# Binder variants against a Glycera globin

The target was globin, polymeric component P3, from Glycera dibranchiata.

Target sequence: MHLTADQVAALKASWPEVSAGDGGAQLGLEMFTRYFDENPQMMFVFGYSGRTSALKHNSKLQNHGKIIVHQIGQAVSELDDGSKFEATLHKLGQEHKGFGDIKGEYFPALGDALLEAMNSKVHGLDRTLWAAGYRVISDALIAGLES

Starting minibinder sequence: SLREQARRRFREIARNLADILDRRPYTEREIESHLGLAMTAVRYAAVAFQSSPEELEEGLRALREVVRAHRAR

Modelled complex:
């Protein structure tokens, strides 16, 4: 899948608004809440055993969510430099091998949760744009994970 | 102690699996998938806490018992 120059510009322009709040932690928290509500078995993968309503009290997961948000932001910033984008995400994907049995199939459902979180946060979000952007990012990451 | 930490972690994972299985009427395939993920979590905890093979097997057996008890209802 390829993004047009207009799509890349739109992703970059909208990123500050979708990621706003506590250094990205607000988006990350909303993403994990939705992810675990729809896929509660994923709590095992992230080492969380509480209720989703209590995620705001778990600093490790809040930091992890903030890291994911920052990594998406870095990927967006590199979308117009294809070789750097691919190198960054391929390396990130390979680093996920060190976290045990992380599987590529985990990332589409995470993307669904992220898009719903963005959509709840931003009035009039271009969901088709962000779905395309996330797919390009996650495909590159999964290629590194599976290499 | 690492042994006590591992046992606490194994019990948390088992409780979490039981809670998950009670949330909705999962298919048998989904139950086996949830069990598999929980077992992987126990294996990683066992490595982190340097558990013996016997302690690891005890943790895995507890997870299978959660599924057995769920199916018996």
């Amino acid at each position: 899948m390829h993004l047009t120059a207009d799509q890349v510009a739109a992703l970059k322009a909208s990123w500050p608004e979708v990621s706003a709040g506590d250094g990205g932690a607000q988006l990350g928290l909303e993403m994990f809440t939705r992810y675990f509500d729809e896929n509660p078995q994923m709590m095992f993968v992230f080492g969380y055993s509480g209720r989703t309503s209590a995620l705001k009290h778990n600093s490790k997961l809040q930091n992890h969510g903030k890291i994911i948000v920052h990594q998406i932001g870095q990927a967006v910033s590199e979308l117009d430099d294809g070789s750097k984008f691919e190198a960054t995400l391929h390396k990130l994907g390979q680093e996920h091998k060190g976290f045990g049995d992380i599987k590529g199939e985990y990332f589409p459902a995470l993307g669904d949760a992220l898009l719903e979180a963005m959509n709840s946060k931003v009035h009039g979000l271009d969901r088709t744009l962000w779905a395309a952007g996330y797919r390009v990012i996650s495909d590159a990451l999964i290629a590194g994970l599976e290499s | 102690s690492l042994r006590e930490q591992a046992r606490r972690r194994f019990r948390e994972i088992a409780r979490n699996l039981a809670d998950i299985l009670d949330r909705r009427p999962y298919t048998e395939r989904e139950i086996e998938s949830h069990l598999g993920l929980a077992m992987t979590a126990v294996r990683y905890a066992a490595v982190a806490f340097q558990s013996s093979p016997e302690e690891l097997e005890e943790g895995l057996r507890a997870l299978r018992e959660v599924v057995r008890a769920h199916r018996a209802r």

All structures and binding effects described here came from computation, and none was measured.

## 1. N16->W

The starting design served as the first template. Its N16, on helix 1, lay against target F44 and S49. N16->W seemed to diminish predicted affinity, and the template was kept. The variant could not be placed on the target with confidence. An indole ring may have been too bulky for a spot that had held a small polar amide.

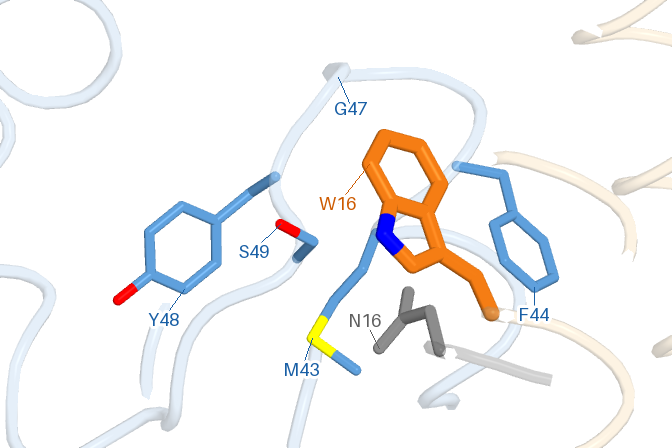
N16->W beside target M43, F44, G47, Y48 and S49, with the old side chain gray, the new one orange and target residues blue. These views use one predicted model apiece and draw its polar contacts as dashes; the text goes by what most predictions agree on, which may be fewer bonds.

## 2. R9->N

Binder R9, on helix 1, had no consistent contact with the target. R9->N was worth a look, because it impaired modelled binding. No reliable pose emerged, and the swap was dropped. Direct contacts did not explain the loss, though asparagine is a poorer helix former than arginine and lacks its positive charge.

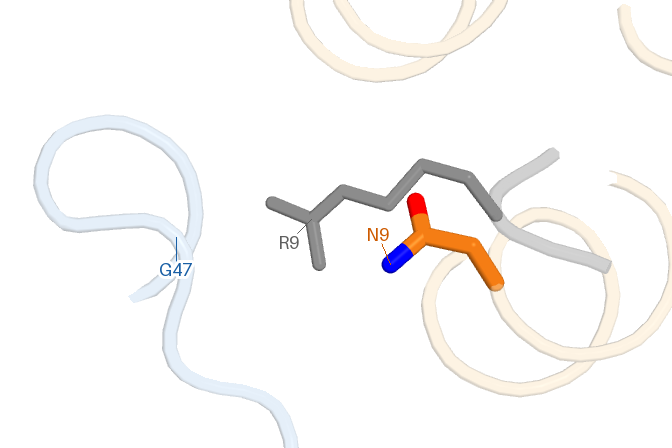
R9->N on the binder, shown with target G47.

## 3. R24->P

R24, in the binder loop after helix 1, grazed target D37, E38 and P40. Given R24->P, the model expected diminished binding, so the template stood. The bound arrangement became uncertain. Removing a positive side chain near acidic target residues may have cost an attraction that mattered even without close packing.

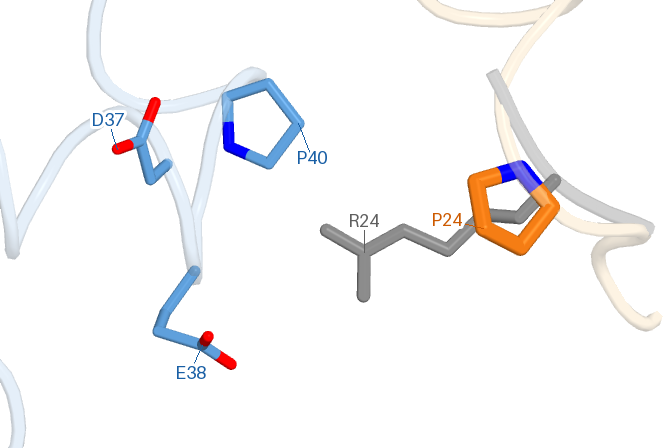
R24->P overlaid on the template's pose, with target D37, E38 and P40.

## 4. R23->F

R23, at the end of binder helix 1, rested on target P40. R23->F appeared to lower computed affinity and was set aside. The model found no convincing placement for this variant. Aromatic rings often stack well on proline, but this site may have suited the flexibility and charge of arginine better.

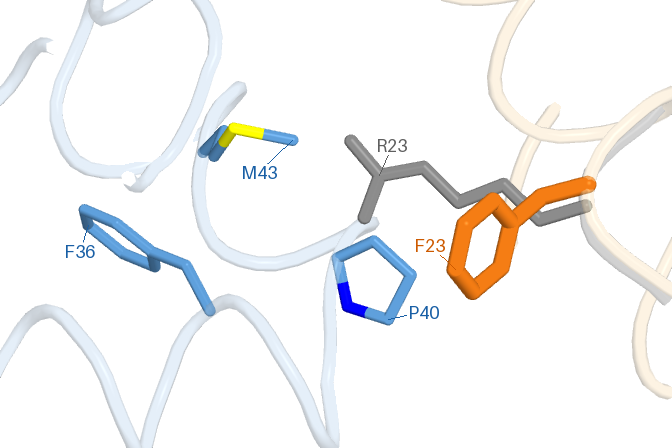
R23->F overlaid on the template's pose, with target F36, P40 and M43.

## 5. E12->Q

Binder E12, on helix 1, made only glancing contact with target S49. E12->Q was of interest because it hardly moved predicted binding, and the template kept E12. The glutamine settled against S49. Neither that closer contact nor the loss of negative charge seemed to count for much, as might be expected at the rim of an interface.

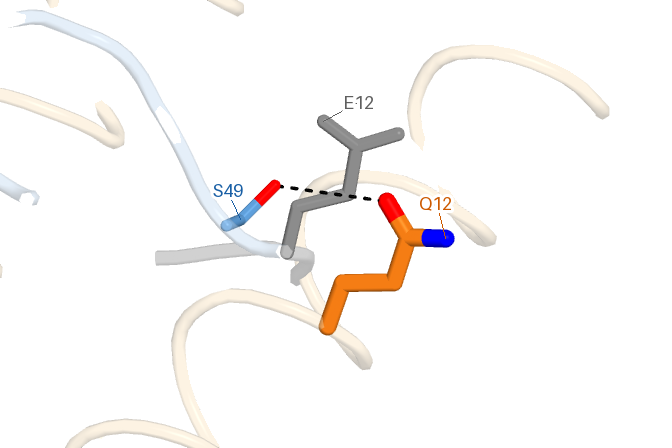
E12->Q on the binder, shown with target S49.

## 6. R24->L

This variant returned to binder loop residue R24 and its light contact with target D37, E38 and P40. With R24->L, the model expected weaker binding, and arginine stayed. No trustworthy pose was obtained. Leucine lacks the backbone restrictions of proline, so the shared outcome pointed toward the loss of arginine itself, probably its charge or its hydrogen bond donors.

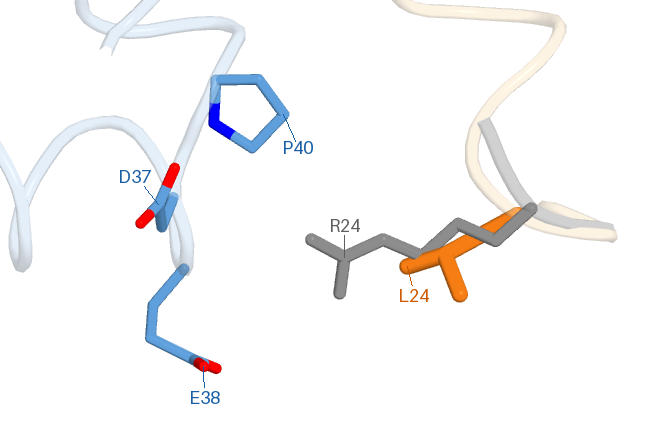
R24->L overlaid on the template's pose, with target D37, E38 and P40.

## 7. D19->Y

D19, on binder helix 1, had no lasting partner on the target. D19->Y seemed to leave predicted affinity intact and was not carried forward. The tyrosine reached target M43 and lay against it. Methionine and aromatic rings generally pair well, but any benefit here may have been small or offset by removing the aspartate.

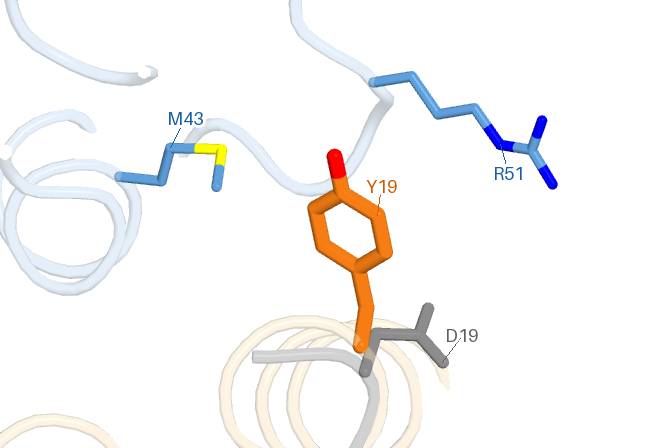
D19->Y on the binder, shown with target M43 and R51.

## 8. D19->L

The same binder aspartate, without a steady target contact, was next replaced by an aliphatic residue. D19->L merited a look, because it impaired computed binding. The complex had no dependable pose, and D19 remained. Since tyrosine had been tolerated, loss of the negative charge alone could not account for this, and the contacts left the difference unexplained.

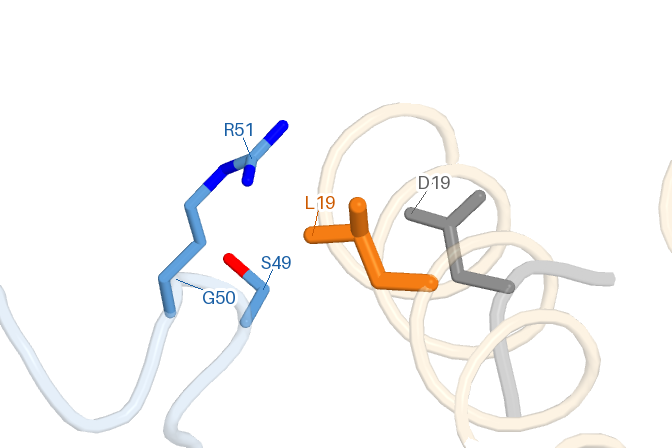
D19->L on the binder, shown with target S49, G50 and R51.

## 9. R23->W

Binder R23, lying on target P40, was exchanged for the largest aromatic side chain. Given R23->W, the model anticipated diminished binding, and the template was unchanged. As with phenylalanine, the binder's placement was uncertain. This supported the idea that a rigid, neutral ring was a poor substitute for arginine near the target's acidic D37 and E38.

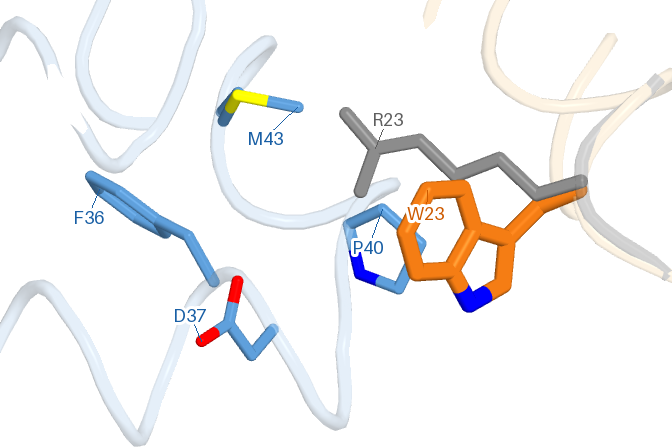
R23->W overlaid on the template's pose, with target F36, D37, P40 and M43.

## 10. A38->V

A38, on binder helix 2, sat against target F44, as did binder I13, N16, L17, I20, L37 and A41. A38->V seemed to reduce modelled affinity and was discarded. No well-defined complex was predicted. The small alanine probably left room for the phenyl ring, whereas a branched valine could have crowded it or disturbed the packing of the binder's helices.

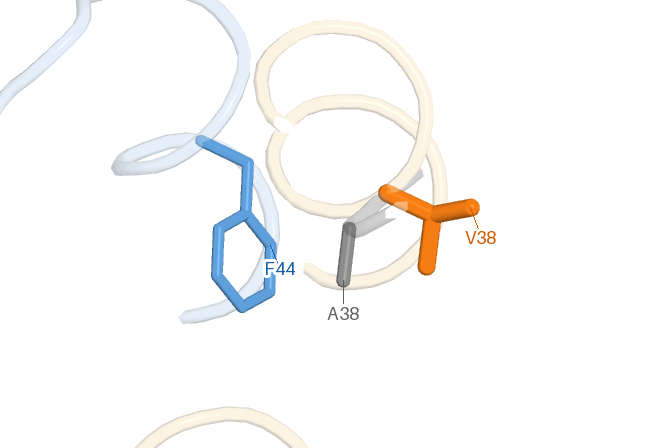
A38->V overlaid on the template's pose, with target F44.

## 11. H34->I

Binder H34, on helix 2, leaned on target Q41. H34->I was worth a look, because it greatly improved predicted binding, and this variant became the template.

The isoleucine lay against the same Q41, so no new partner explained the gain. An aliphatic side chain may have fitted the methylene groups of glutamine better than imidazole did. It may also have extended the nonpolar face formed by binder L37 and A38, a helical turn away, without the cost of burying polar ring nitrogens.

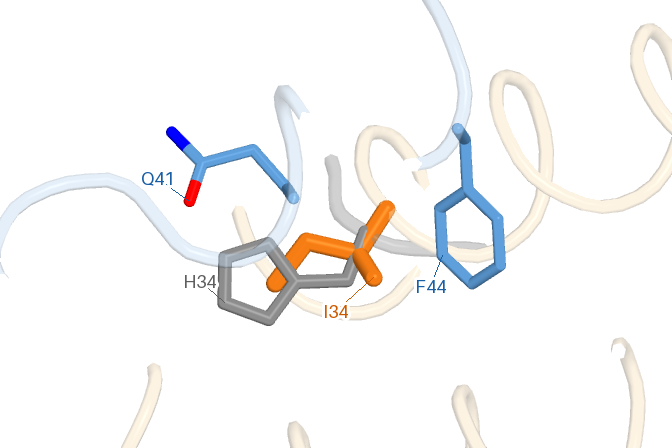
H34->I on the binder, shown with target Q41 and F44.

## 12. E12->N

In the template carrying I34, binder E12 formed a hydrogen bond to target S49. Given E12->N, the model expected essentially unaltered binding, and E12 was retained. The shorter asparagine only brushed S49, while binder N16 gained a hydrogen bond to the S49 backbone. One bond may have compensated for the other, although the earlier glutamine result also suggested that position 12 was simply tolerant.

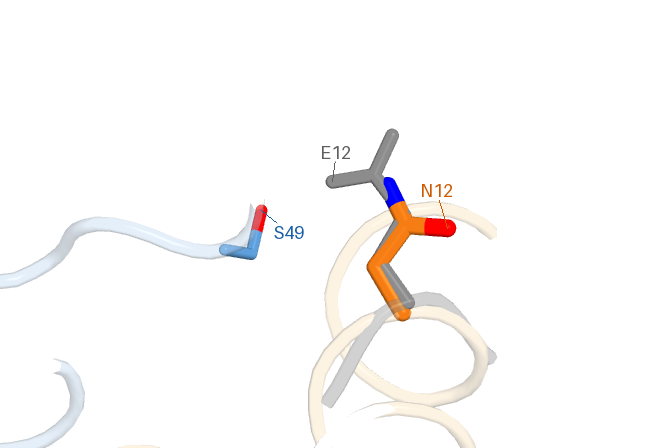
E12->N on the binder, shown with target S49.

## 13. R9->E

Binder R9 still had no regular target contact when its charge was reversed. R9->E seemed to diminish computed affinity and was not kept. The glutamate lightly touched target S49, and binder N16 gained a hydrogen bond to that residue's backbone. However, binder R24 lost the hydrogen bond it made to the backbone of target D37 in the template.

Both replacements of R9 had thus fared worse. The arginine may have acted indirectly, through charge balance or by steadying helix 1.

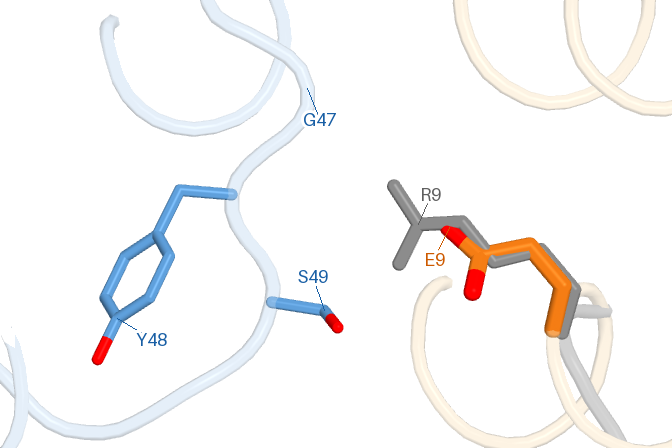
R9->E on the binder, shown with target G47, Y48 and S49.

## 14. R23->W

Tryptophan was tried again in place of binder R23, which still rested on target P40 in the I34 template. R23->W deserved attention because it impaired modelled binding here too, and R23 stayed.

This time the contacts could be read. W23 lay on P40 and formed a hydrogen bond to the backbone of target D37, while binder E12 gained packing against target S49. These additions did not explain the decline. As with the earlier aromatic swaps, losing the charge or flexibility of arginine may have outweighed what the ring supplied.

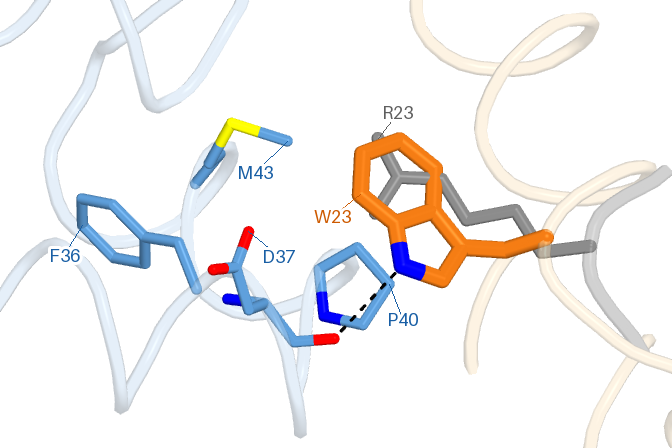
R23->W on the binder, shown with target F36, D37, P40 and M43.

## 15. N16->D

Binder N16, on helix 1, was in contact with target F44 and S49. Given N16->D, the model expected much stronger binding, and the swap joined I34 in the template.

D16 stayed against F44 and formed a hydrogen bond to S49. Elsewhere, binder E12 gained packing against S49, and binder L37 recovered a contact with target V45 seen in the starting design. Aspartate is nearly the size of asparagine, but its carboxylate is a stronger hydrogen bond acceptor. It probably anchored the target loop bearing S49 without the crowding suspected for tryptophan.

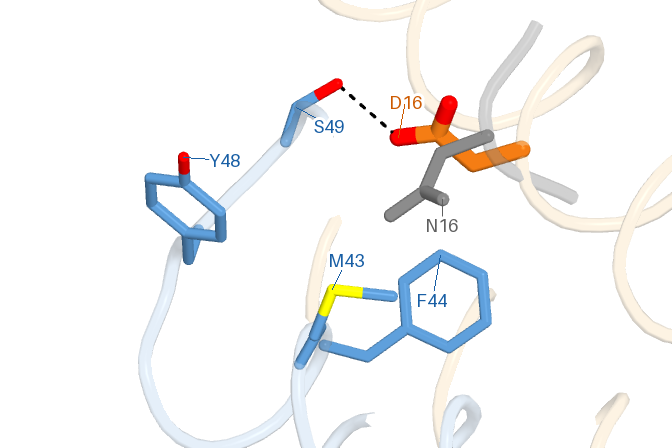
N16->D on the binder, shown with target M43, F44, Y48 and S49.

## 16. T40->G

T40, on binder helix 2, only just reached target D101. T40->G appeared to leave predicted affinity intact, and the template kept threonine. The glycine had no persistent contact with the target. The threonine side chain therefore seemed to contribute little, and the usual cost of glycine in a helix did not show in this comparison.

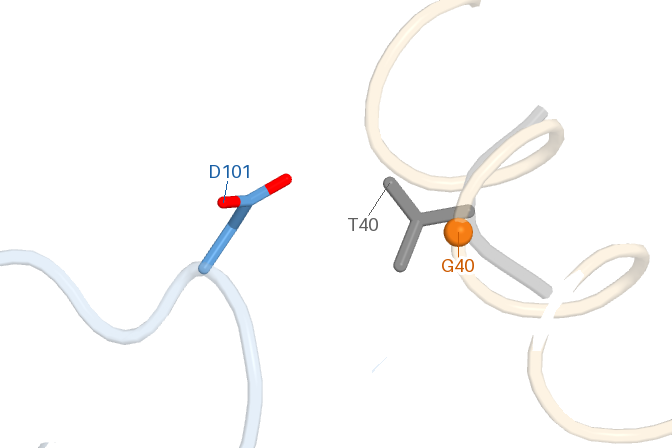
T40->G on the binder, shown with target D101.

## 17. Y44->R

Binder Y44, on helix 2, skimmed target F99 and D101. Y44->R was worth noting, because it did not appreciably move computed binding, and the template stood. The arginine formed a hydrogen bond to the F99 backbone and a salt bridge with D101. At the edge of an interface, such bonds may only repay the cost of shedding water and immobilizing a long side chain.

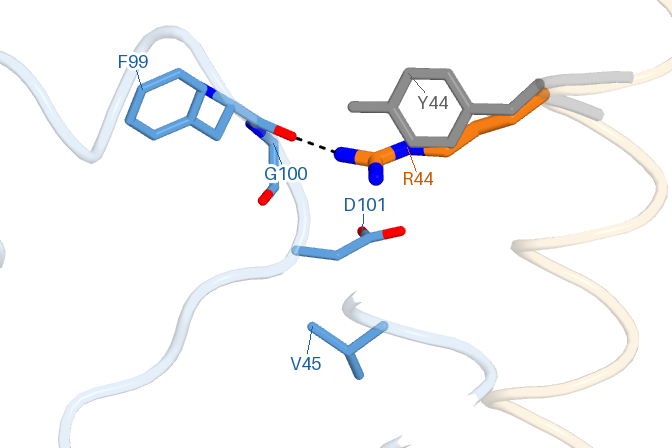
Y44->R on the binder, shown with target V45, F99, G100 and D101.

## The resulting design

The best design carried N16->D/H34->I. Its predicted binding was far better than that of the starting design, and its interface was modelled with confidence.

Final sequence: SLREQARRRFREIARDLADILDRRPYTEREIESILGLAMTAVRYAAVAFQSSPEELEEGLRALREVVRAHRAR

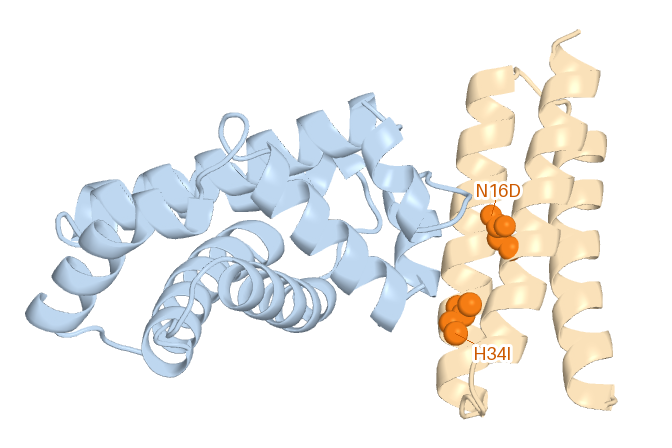
The whole final complex, with the target pale blue, the binder pale orange and the side chains from N16->D/H34->I as orange spheres.

## What the target wanted from a binder

The predictions favored a largely nonpolar cradle around target F44, built from binder I13, L17 and I20 on helix 1 and L37, A38 and A41 on helix 2. Of these, only A38 was varied, and alanine was preferred to valine. Beside the cradle, the model favored aliphatic isoleucine at binder position 34, against target Q41, and a compact hydrogen bond acceptor, aspartate, at position 16, facing target S49.

Arginine was preferred at binder position 23, against target P40, and at position 24, which in the final design formed hydrogen bonds to the backbone of target D37 and E38. It was also preferred at position 9, despite having no steady contact.

On the binder, the predictions argued against tryptophan at 16, aromatic rings at 23, proline or leucine at 24, asparagine or glutamate at 9, leucine at 19 and added bulk at 38. Positions 12, 40 and 44 tolerated the swaps tried, as position 19 tolerated tyrosine, but extra contacts at these outlying sites brought no clear gain in predicted affinity.